# Tuning a minibinder against a Lachnoclostridium DUF1893 protein

The most distinctive residue of this site is an arginine in a long target loop, flanked by an asparagine and a serine. It belongs to a DUF1893 domain-containing protein from Lachnoclostridium, paired here with a 63-residue minibinder. Nothing below was measured; every structure and outcome is a prediction.

Target sequence: MVYSMDQKNKVTEKLKEGGYSFVLYKDGEWSTSEKRGIAPIMELLKENKELLRGAYVADKVIGKAAALLLIEGGISYLHAEIISEHAIEVLQNSNIEYEYQELVPYIVNRSGDGMCPMEETVLDVTDTKIAFELLQEKIKKMQAAMQAQNMK

Starting binder: SVEVEDFSPEEQAAYYFWKRNRDSFYAGRYPELVAQSAENERLMAIARELFKRYPFVFDYGYF

The predicted pose of the binder on its target:
């Protein structure tokens, strides 16, 4: 449908324009973020989950964790600049229409020497509600550890 | 908290090198970037030490 192509172009173009790493469009409403990883998706699932349902999304880097959370949110369309094979494994069994620019075996961590910790956390997970719980717990543990390390 | 402006000039250069290339690192292209020059190796070594001291500045907990 020509309407769906217009929405795909909207999110893809918006991602490129503004330094965003995550953009969402639905029914005239935008949600955007410069945060990398699963953070903007987790925030929406916790605080405005209904916005995700049926939405058109574009994101710079999609691993399995992000994919599982987007499935839980019930989005309609995903454009990923970089996507992992692990993310495709779950997306191909979902109702999400997806496109990507570059496919990689897995998402690498910020140091370049191993797997992204979020990708690793859900590597053997397919249930989106379990993934949400595991990822939420992982983030809490990492944030608590960071606060302890940043004490003066 | 610590801001990038509090880093030394050399540390700031390492931070911005990492930041402009981080999507390539997440894609697994770190070896290619390092092979480009000894300067890239040096900057990444500095950035890795900064990851340990200031993890939140480098996407810790979000990726």
């Amino acid at each position: 449908m020509v309407y769906s192509m217009d929405q795909k172009n909207k999110v893809t173009e918006k991602l490129k324009e503004g330094g965003y790493s995550f953009v969402l469009y639905k029914d005239g409403e935008w949600s955007t973020s410069e945060k990398r990883g699963i953070a903007p998706i987790m925030e929406l699932l916790k605080e405005n989950k209904e916005l995700l349902r049926g939405a058109y999304v574009a994101d710079k880097v999609i691993g399995k964790a992000a994919a599982l959370l987007l499935i839980e949110g019930g989005i309609s369309y995903l454009h990923a600049e970089i996507i992992s094979e692990h993310a495709i494994e779950v997306l191909q069994n979902s109702n999400i229409e997806y496109e990507y620019q570059e496919l990689v075996p897995y998402i690498v961590n910020r140091s370049g020497d191993g797997m992204c910790p979020m990708e690793e956390t859900v590597l053997d997970v397919t249930d989106t509600k379990i993934a949400f719980e595991l990822l939420q717990e992982k983030i809490k543990k990492m944030q608590a550890a960071m606060q302890a390390q940043n004490m003066k | 908290s610590v801001e990038v402006e509090d880093f030394s000039p050399e540390e700031q250069a390492a931070y911005y090198f990492w930041k402009r290339n981080r999507d390539s690192f997440y894609a697994g292209r770190y070896p290619e970037l390092v092979a480009q020059s000894a300067e890239n190796e040096r900057l990444m070594a500095i950035a890795r030490e900064l990851f340990k001291r200031y993890p939140f500045v480098f996407d810790y907990g979000y990726f």

Each trial made one binder mutation in the current lead, meaning the best design up to that point.

## Trial 1: F51I

With the starting design as the baseline, F51I raised predicted affinity and was kept. The phenylalanine in helix 3 had rested against target R110 and S111, whereas isoleucine touched only R110. A smaller hydrophobic side chain may have fitted this loop more comfortably.

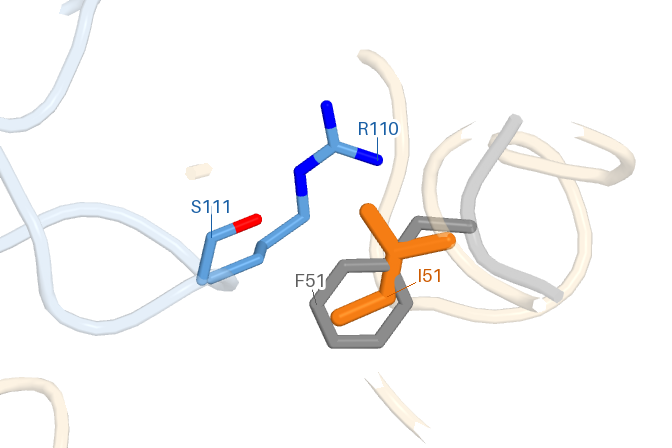
F51I beside target R110 and S111, with the old side chain gray, the new one orange and target residues blue. The close-ups each come from a single predicted structure, whose polar contacts are dashed; the description keeps to bonds found in a majority of the models.

## Trial 2: Y30A

The predicted effect of Y30A on binding was favorable, and it joined the current lead. Tyrosine in helix 2 had only grazed target G112, while alanine settled against it. Glycine has no side chain, so a small partner probably made its backbone easier to approach.

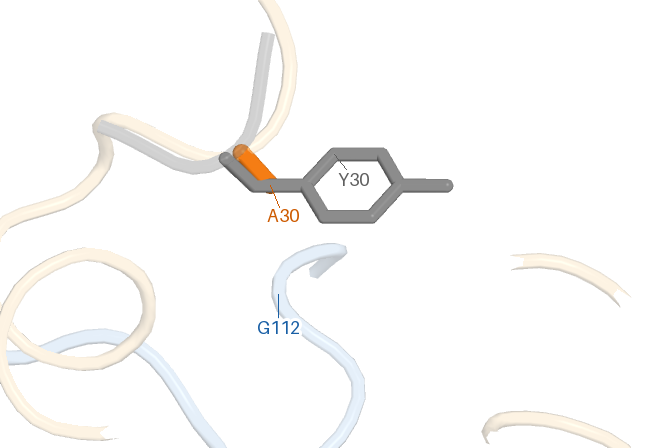
Y30A beside target G112.

## Trial 3: A27Q

Relative to the current lead, A27Q seemed to strongly disfavor complex formation in the model, and it was dropped. Alanine in helix 1 had sat against target I82. Glutamine kept that contact and added a hydrogen bond to target E102. The cost of fitting a longer, polar side chain beside isoleucine may have outweighed the new bond.

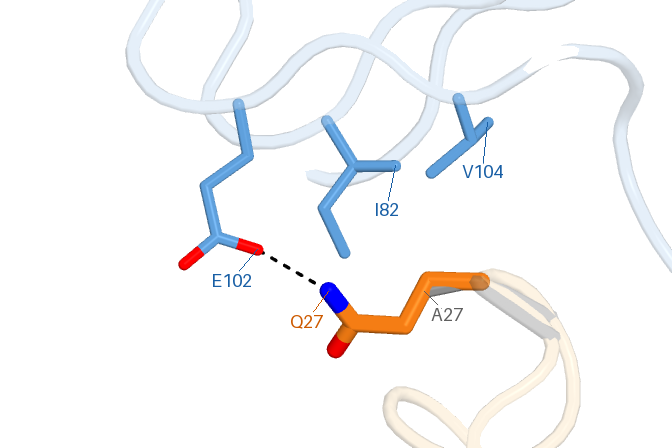
A27Q with target I82, E102 and V104.

## Trial 4: R53L

Once it carried R53L, the binder was predicted to bind about as before, so R53 stayed. This helix 3 position traded a backbone hydrogen bond with target Q149 for a glancing contact, and binder M44 gained contact with target S111. The bond was apparently minor, or its loss was offset.

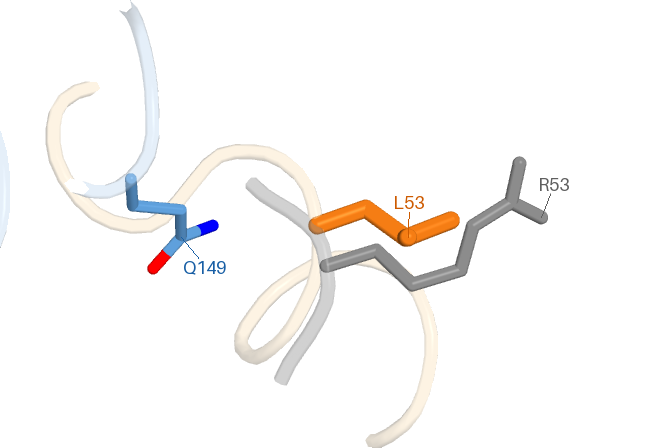
R53L beside target Q149.

## Trial 5: R22D

With R22D in place, predicted binding fell sharply, and the mutation was rejected. Arginine in helix 1 had lain against target R36 despite their like charges, and aspartate turned that pairing into a salt bridge.

Elsewhere, binder W18, Y62 and F63 gained contacts, but A30 lost target G112 and D59 lost target R36. The local chemistry did not explain the result, though the wider rearrangement may have contributed.

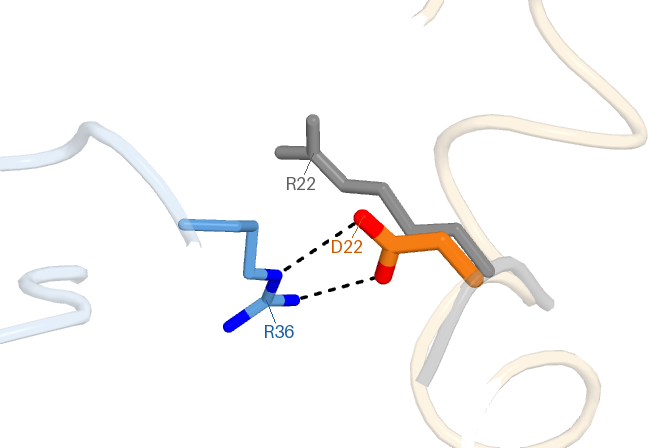
R22D beside target R36.

## Trial 6: D59F

D59F was predicted to lower affinity greatly and was discarded. Aspartate in the binder's C-terminal loop had touched target R36, while phenylalanine reached target R110, M142 and M146 instead.

Binder W18 gained packing against target R110, but P55 lost its backbone hydrogen bond to that residue, and Y60 lost both its hydrogen bond and its packing with target M142. The new ring probably won its place by displacing its neighbors.

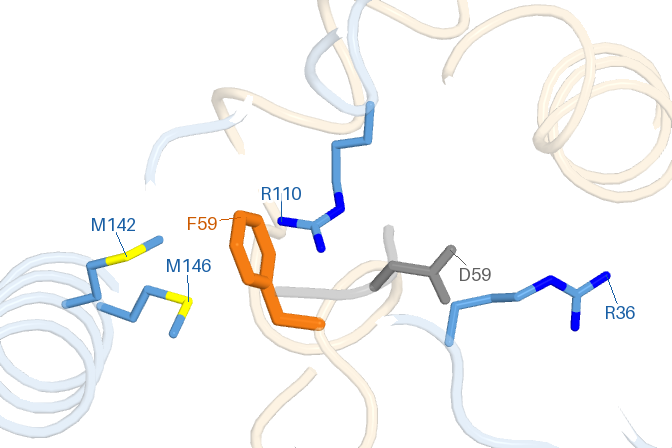
D59F with target R36, R110, M142 and M146.

## Trial 7: R48S

Against the current lead, R48S lowered predicted affinity and was not kept. Arginine in helix 3 had lain along target S111 and hydrogen-bonded to its backbone. Serine hardly reached that residue, and binder A30 lost contact with target G112. Although serine can donate a hydrogen bond, it was probably too short to do so here.

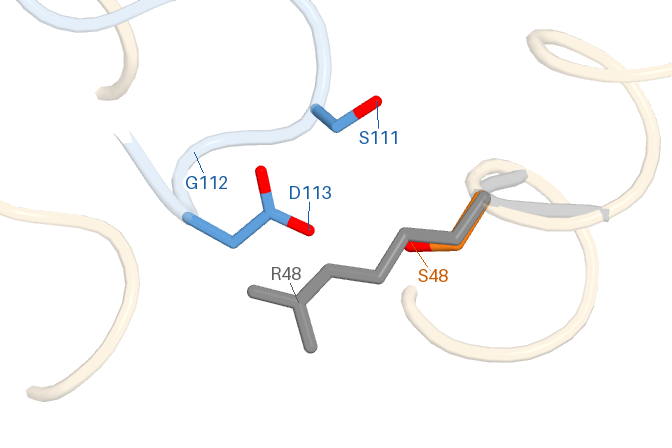
R48S with target S111, G112 and D113.

## Trial 8: R48Y

The computed effect of R48Y was strongly unfavorable, so R48 stayed. Tyrosine covered target S111 and G112 but lacked arginine's backbone hydrogen bond. Binder G61 and Y62 gained hydrogen bonds, while W18 and Y60 lost theirs and A30 left target G112.

Both replacements thus removed the bond to target S111, suggesting that it mattered. The rigid ring may have added a further penalty by shifting the interface.

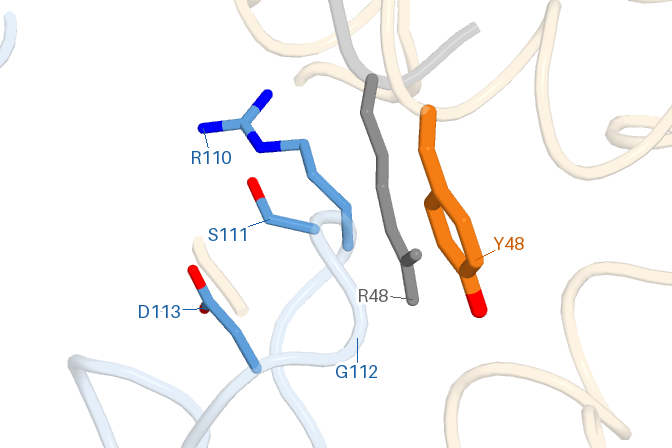
R48Y with target R110, S111, G112 and D113.

## Trial 9: G28A

Compared with the current lead, G28A appeared to heavily disfavor the modelled complex and was rejected. Glycine, in the loop between helices 1 and 2, had only brushed target V108, yet the alanine variant could not be placed reliably on the target. The turn may need backbone angles or tight clearance that glycine handles best.

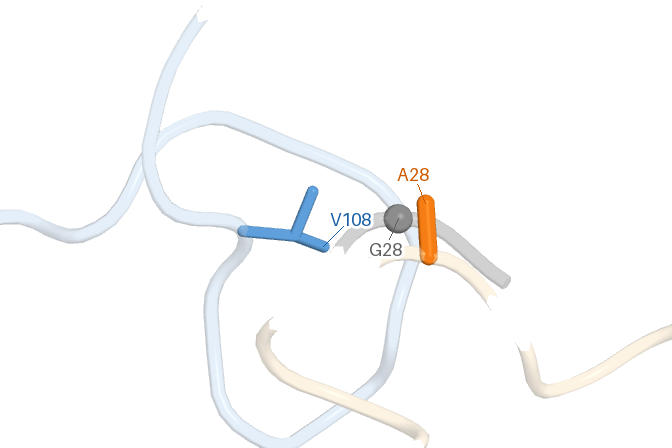
G28A beside target V108.

## Trial 10: D23G

Once given D23G, the binder was predicted to bind far more loosely, and D23 was retained. This helix 1 aspartate had formed a salt bridge with target R36, and without it no dependable binding arrangement emerged. Glycine removes the charge and also tends to destabilize helices, so either effect could have been responsible.

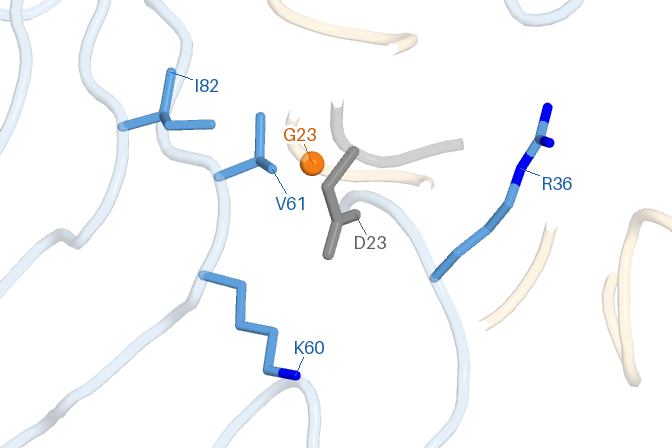
D23G with target R36, K60, V61 and I82.

## Trial 11: R29M

With R29M in place, computed binding dropped steeply, and the mutation was set aside. Arginine in helix 2 had made a salt bridge with target E102, whereas neutral methionine found no lasting contact. Binder A30, D59 and F63 also lost contacts, although W18 gained packing. The charge pair probably helped hold the binder in position.

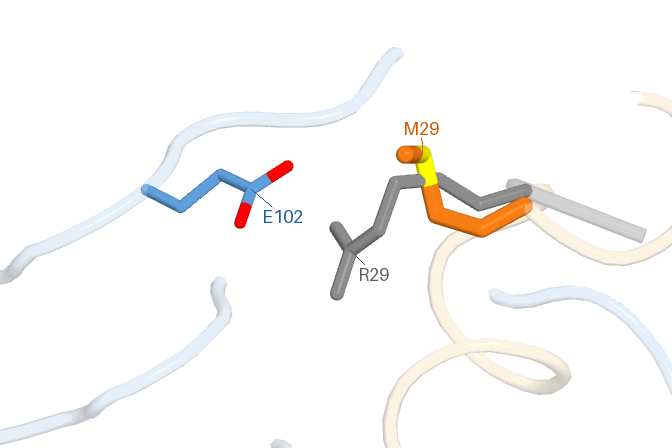
R29M beside target E102.

## Trial 12: Y62E

Y62E was predicted to leave affinity about intact and was not carried forward. Tyrosine in the C-terminal loop had touched target A39 and I139, with a backbone-to-backbone hydrogen bond to target I38. Glutamate gave up I139 but stayed against A39 and bonded to the backbones of I38 and A39. Binder A30 and R48 lost some packing, so gains and losses may have balanced.

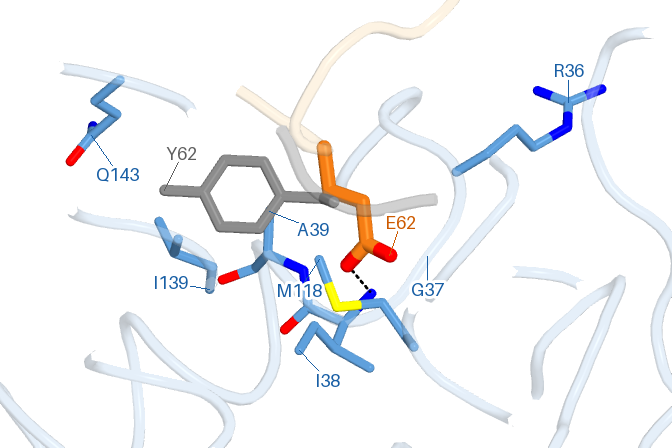
Y62E with target residues including I38, A39 and I139.

## Trial 13: F56M

Taking the current lead as the baseline, F56M kept predicted affinity roughly level, so F56 stayed. Both side chains at this loop position leaned on target M146, which suggested that the contact did not require a ring. New contacts from binder M44 to target S111 and from binder F63 to target R110 brought no clear benefit.

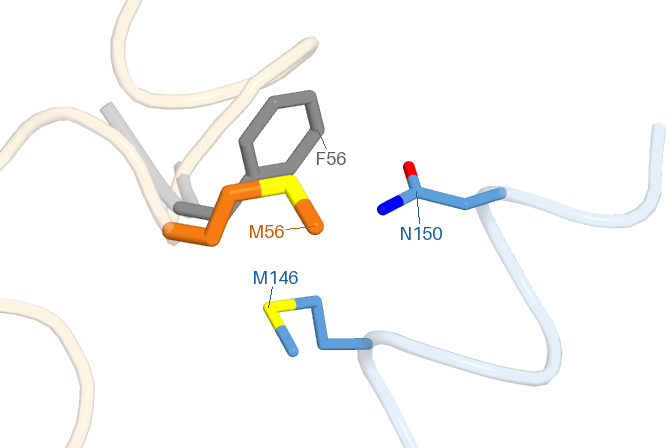
F56M with target M146 and N150.

## Trial 14: F25I

The modelled effect of F25I on binding was favorable, and it entered the current lead. Phenylalanine in helix 1 had skimmed target V108, N109, R110 and G112. Isoleucine touched these just as lightly, along with target S111.

The clearer change was at binder F63, which gained packing and a backbone hydrogen bond with target R110. However, F56M had produced those contacts without a benefit, so they did not fully explain the gain.

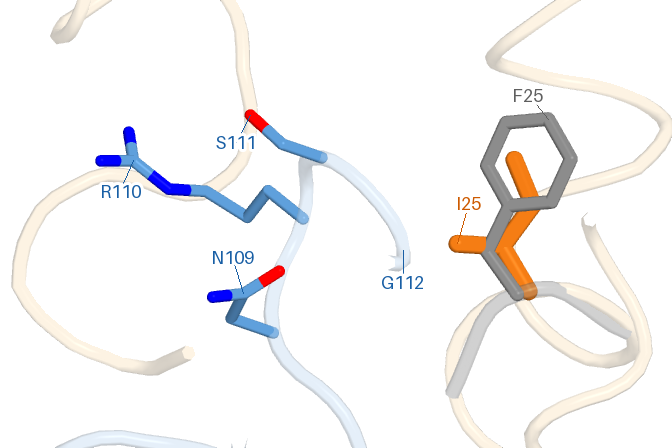
F25I with target N109, R110, S111 and G112.

## Trial 15: F63Y

Relative to the current lead, F63Y seemed to leave predicted complex formation unaffected and was not adopted. Both rings at the binder's C terminus nestled among target R36, G37, V61, I107 and R110, with a backbone hydrogen bond to R110. Binder D23 lost contact with target V61, and the added hydroxyl offered no evident advantage.

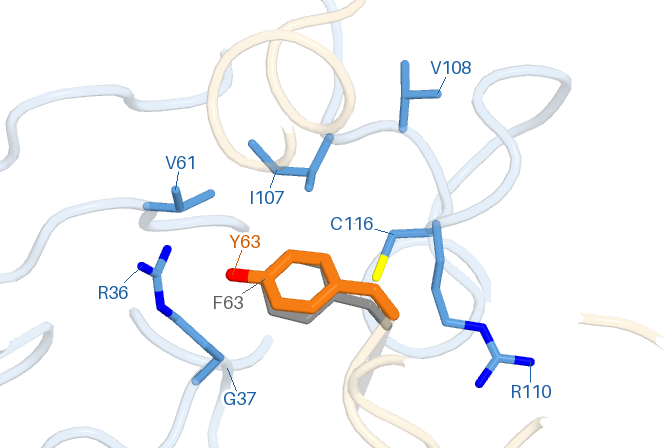
F63Y with target residues including R36, G37, V61, I107 and R110.

## Trial 16: Y60S

With Y60S introduced, the binder was expected to bind much as before, and Y60 stayed. The loop tyrosine had contacted target M142 and M146 and hydrogen-bonded to the M142 backbone. Serine only grazed target R110 and M146. Those tyrosine contacts apparently contributed little, so their loss alone was unlikely to explain the D59F result.

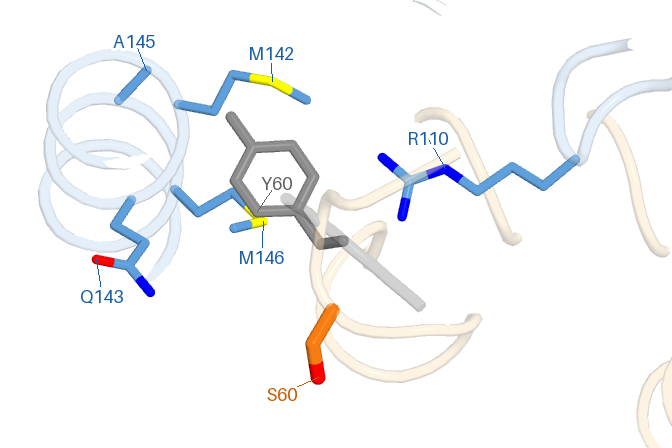
Y60S with target residues including R110, M142 and M146.

## Trial 17: S1Q

With S1Q in place, predicted binding stayed about level, and the mutation was not kept. Neither residue at the binder's N terminus made a persistent target contact.

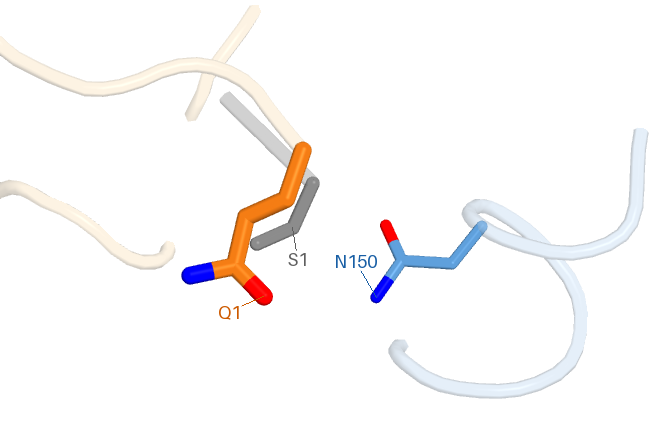
S1Q with target N150.

## The resulting design

The best design combined F51I, Y30A and F25I, and was predicted to bind far better than the start.

Final binder: SVEVEDFSPEEQAAYYFWKRNRDSIYAGRAPELVAQSAENERLMAIARELIKRYPFVFDYGYF

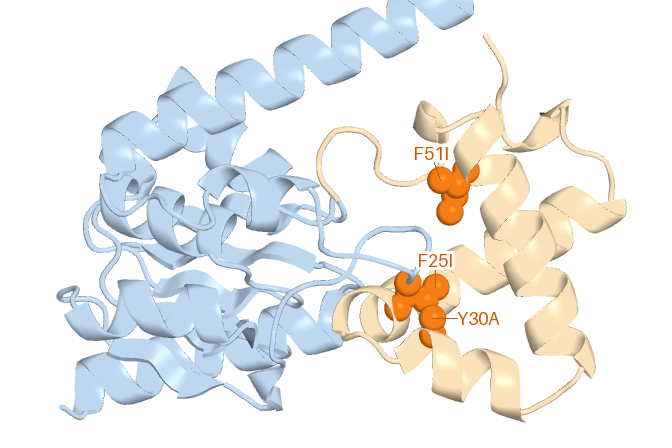
The final complex, with the target pale blue, the binder pale orange and the side chains from F25I, Y30A and F51I as orange spheres.

## What this target wants from a binder

The predictions favored three polar anchors on the binder: D23 for target R36, R29 for target E102, and the long hydrogen-bond donor R48 for the backbone of target S111. Near the target loop around R110, they preferred smaller hydrophobic side chains to aromatics, with isoleucine at binder positions 25 and 51 and alanine at 30. They also favored keeping binder R22, D59 and the small A27 and G28.

Either tested ring served at binder position 63, and positions 1, 53, 56, 60 and 62 tolerated the one replacement each received. Binder W18 and Y26 also engaged the target's R110 loop, but were never varied.

The changes to avoid, by these predictions, were removing an anchor, enlarging binder position 27 or 28, or placing aspartate at 22 or phenylalanine at 59. An attractive new contact was worth judging only alongside what happened to the rest of the interface.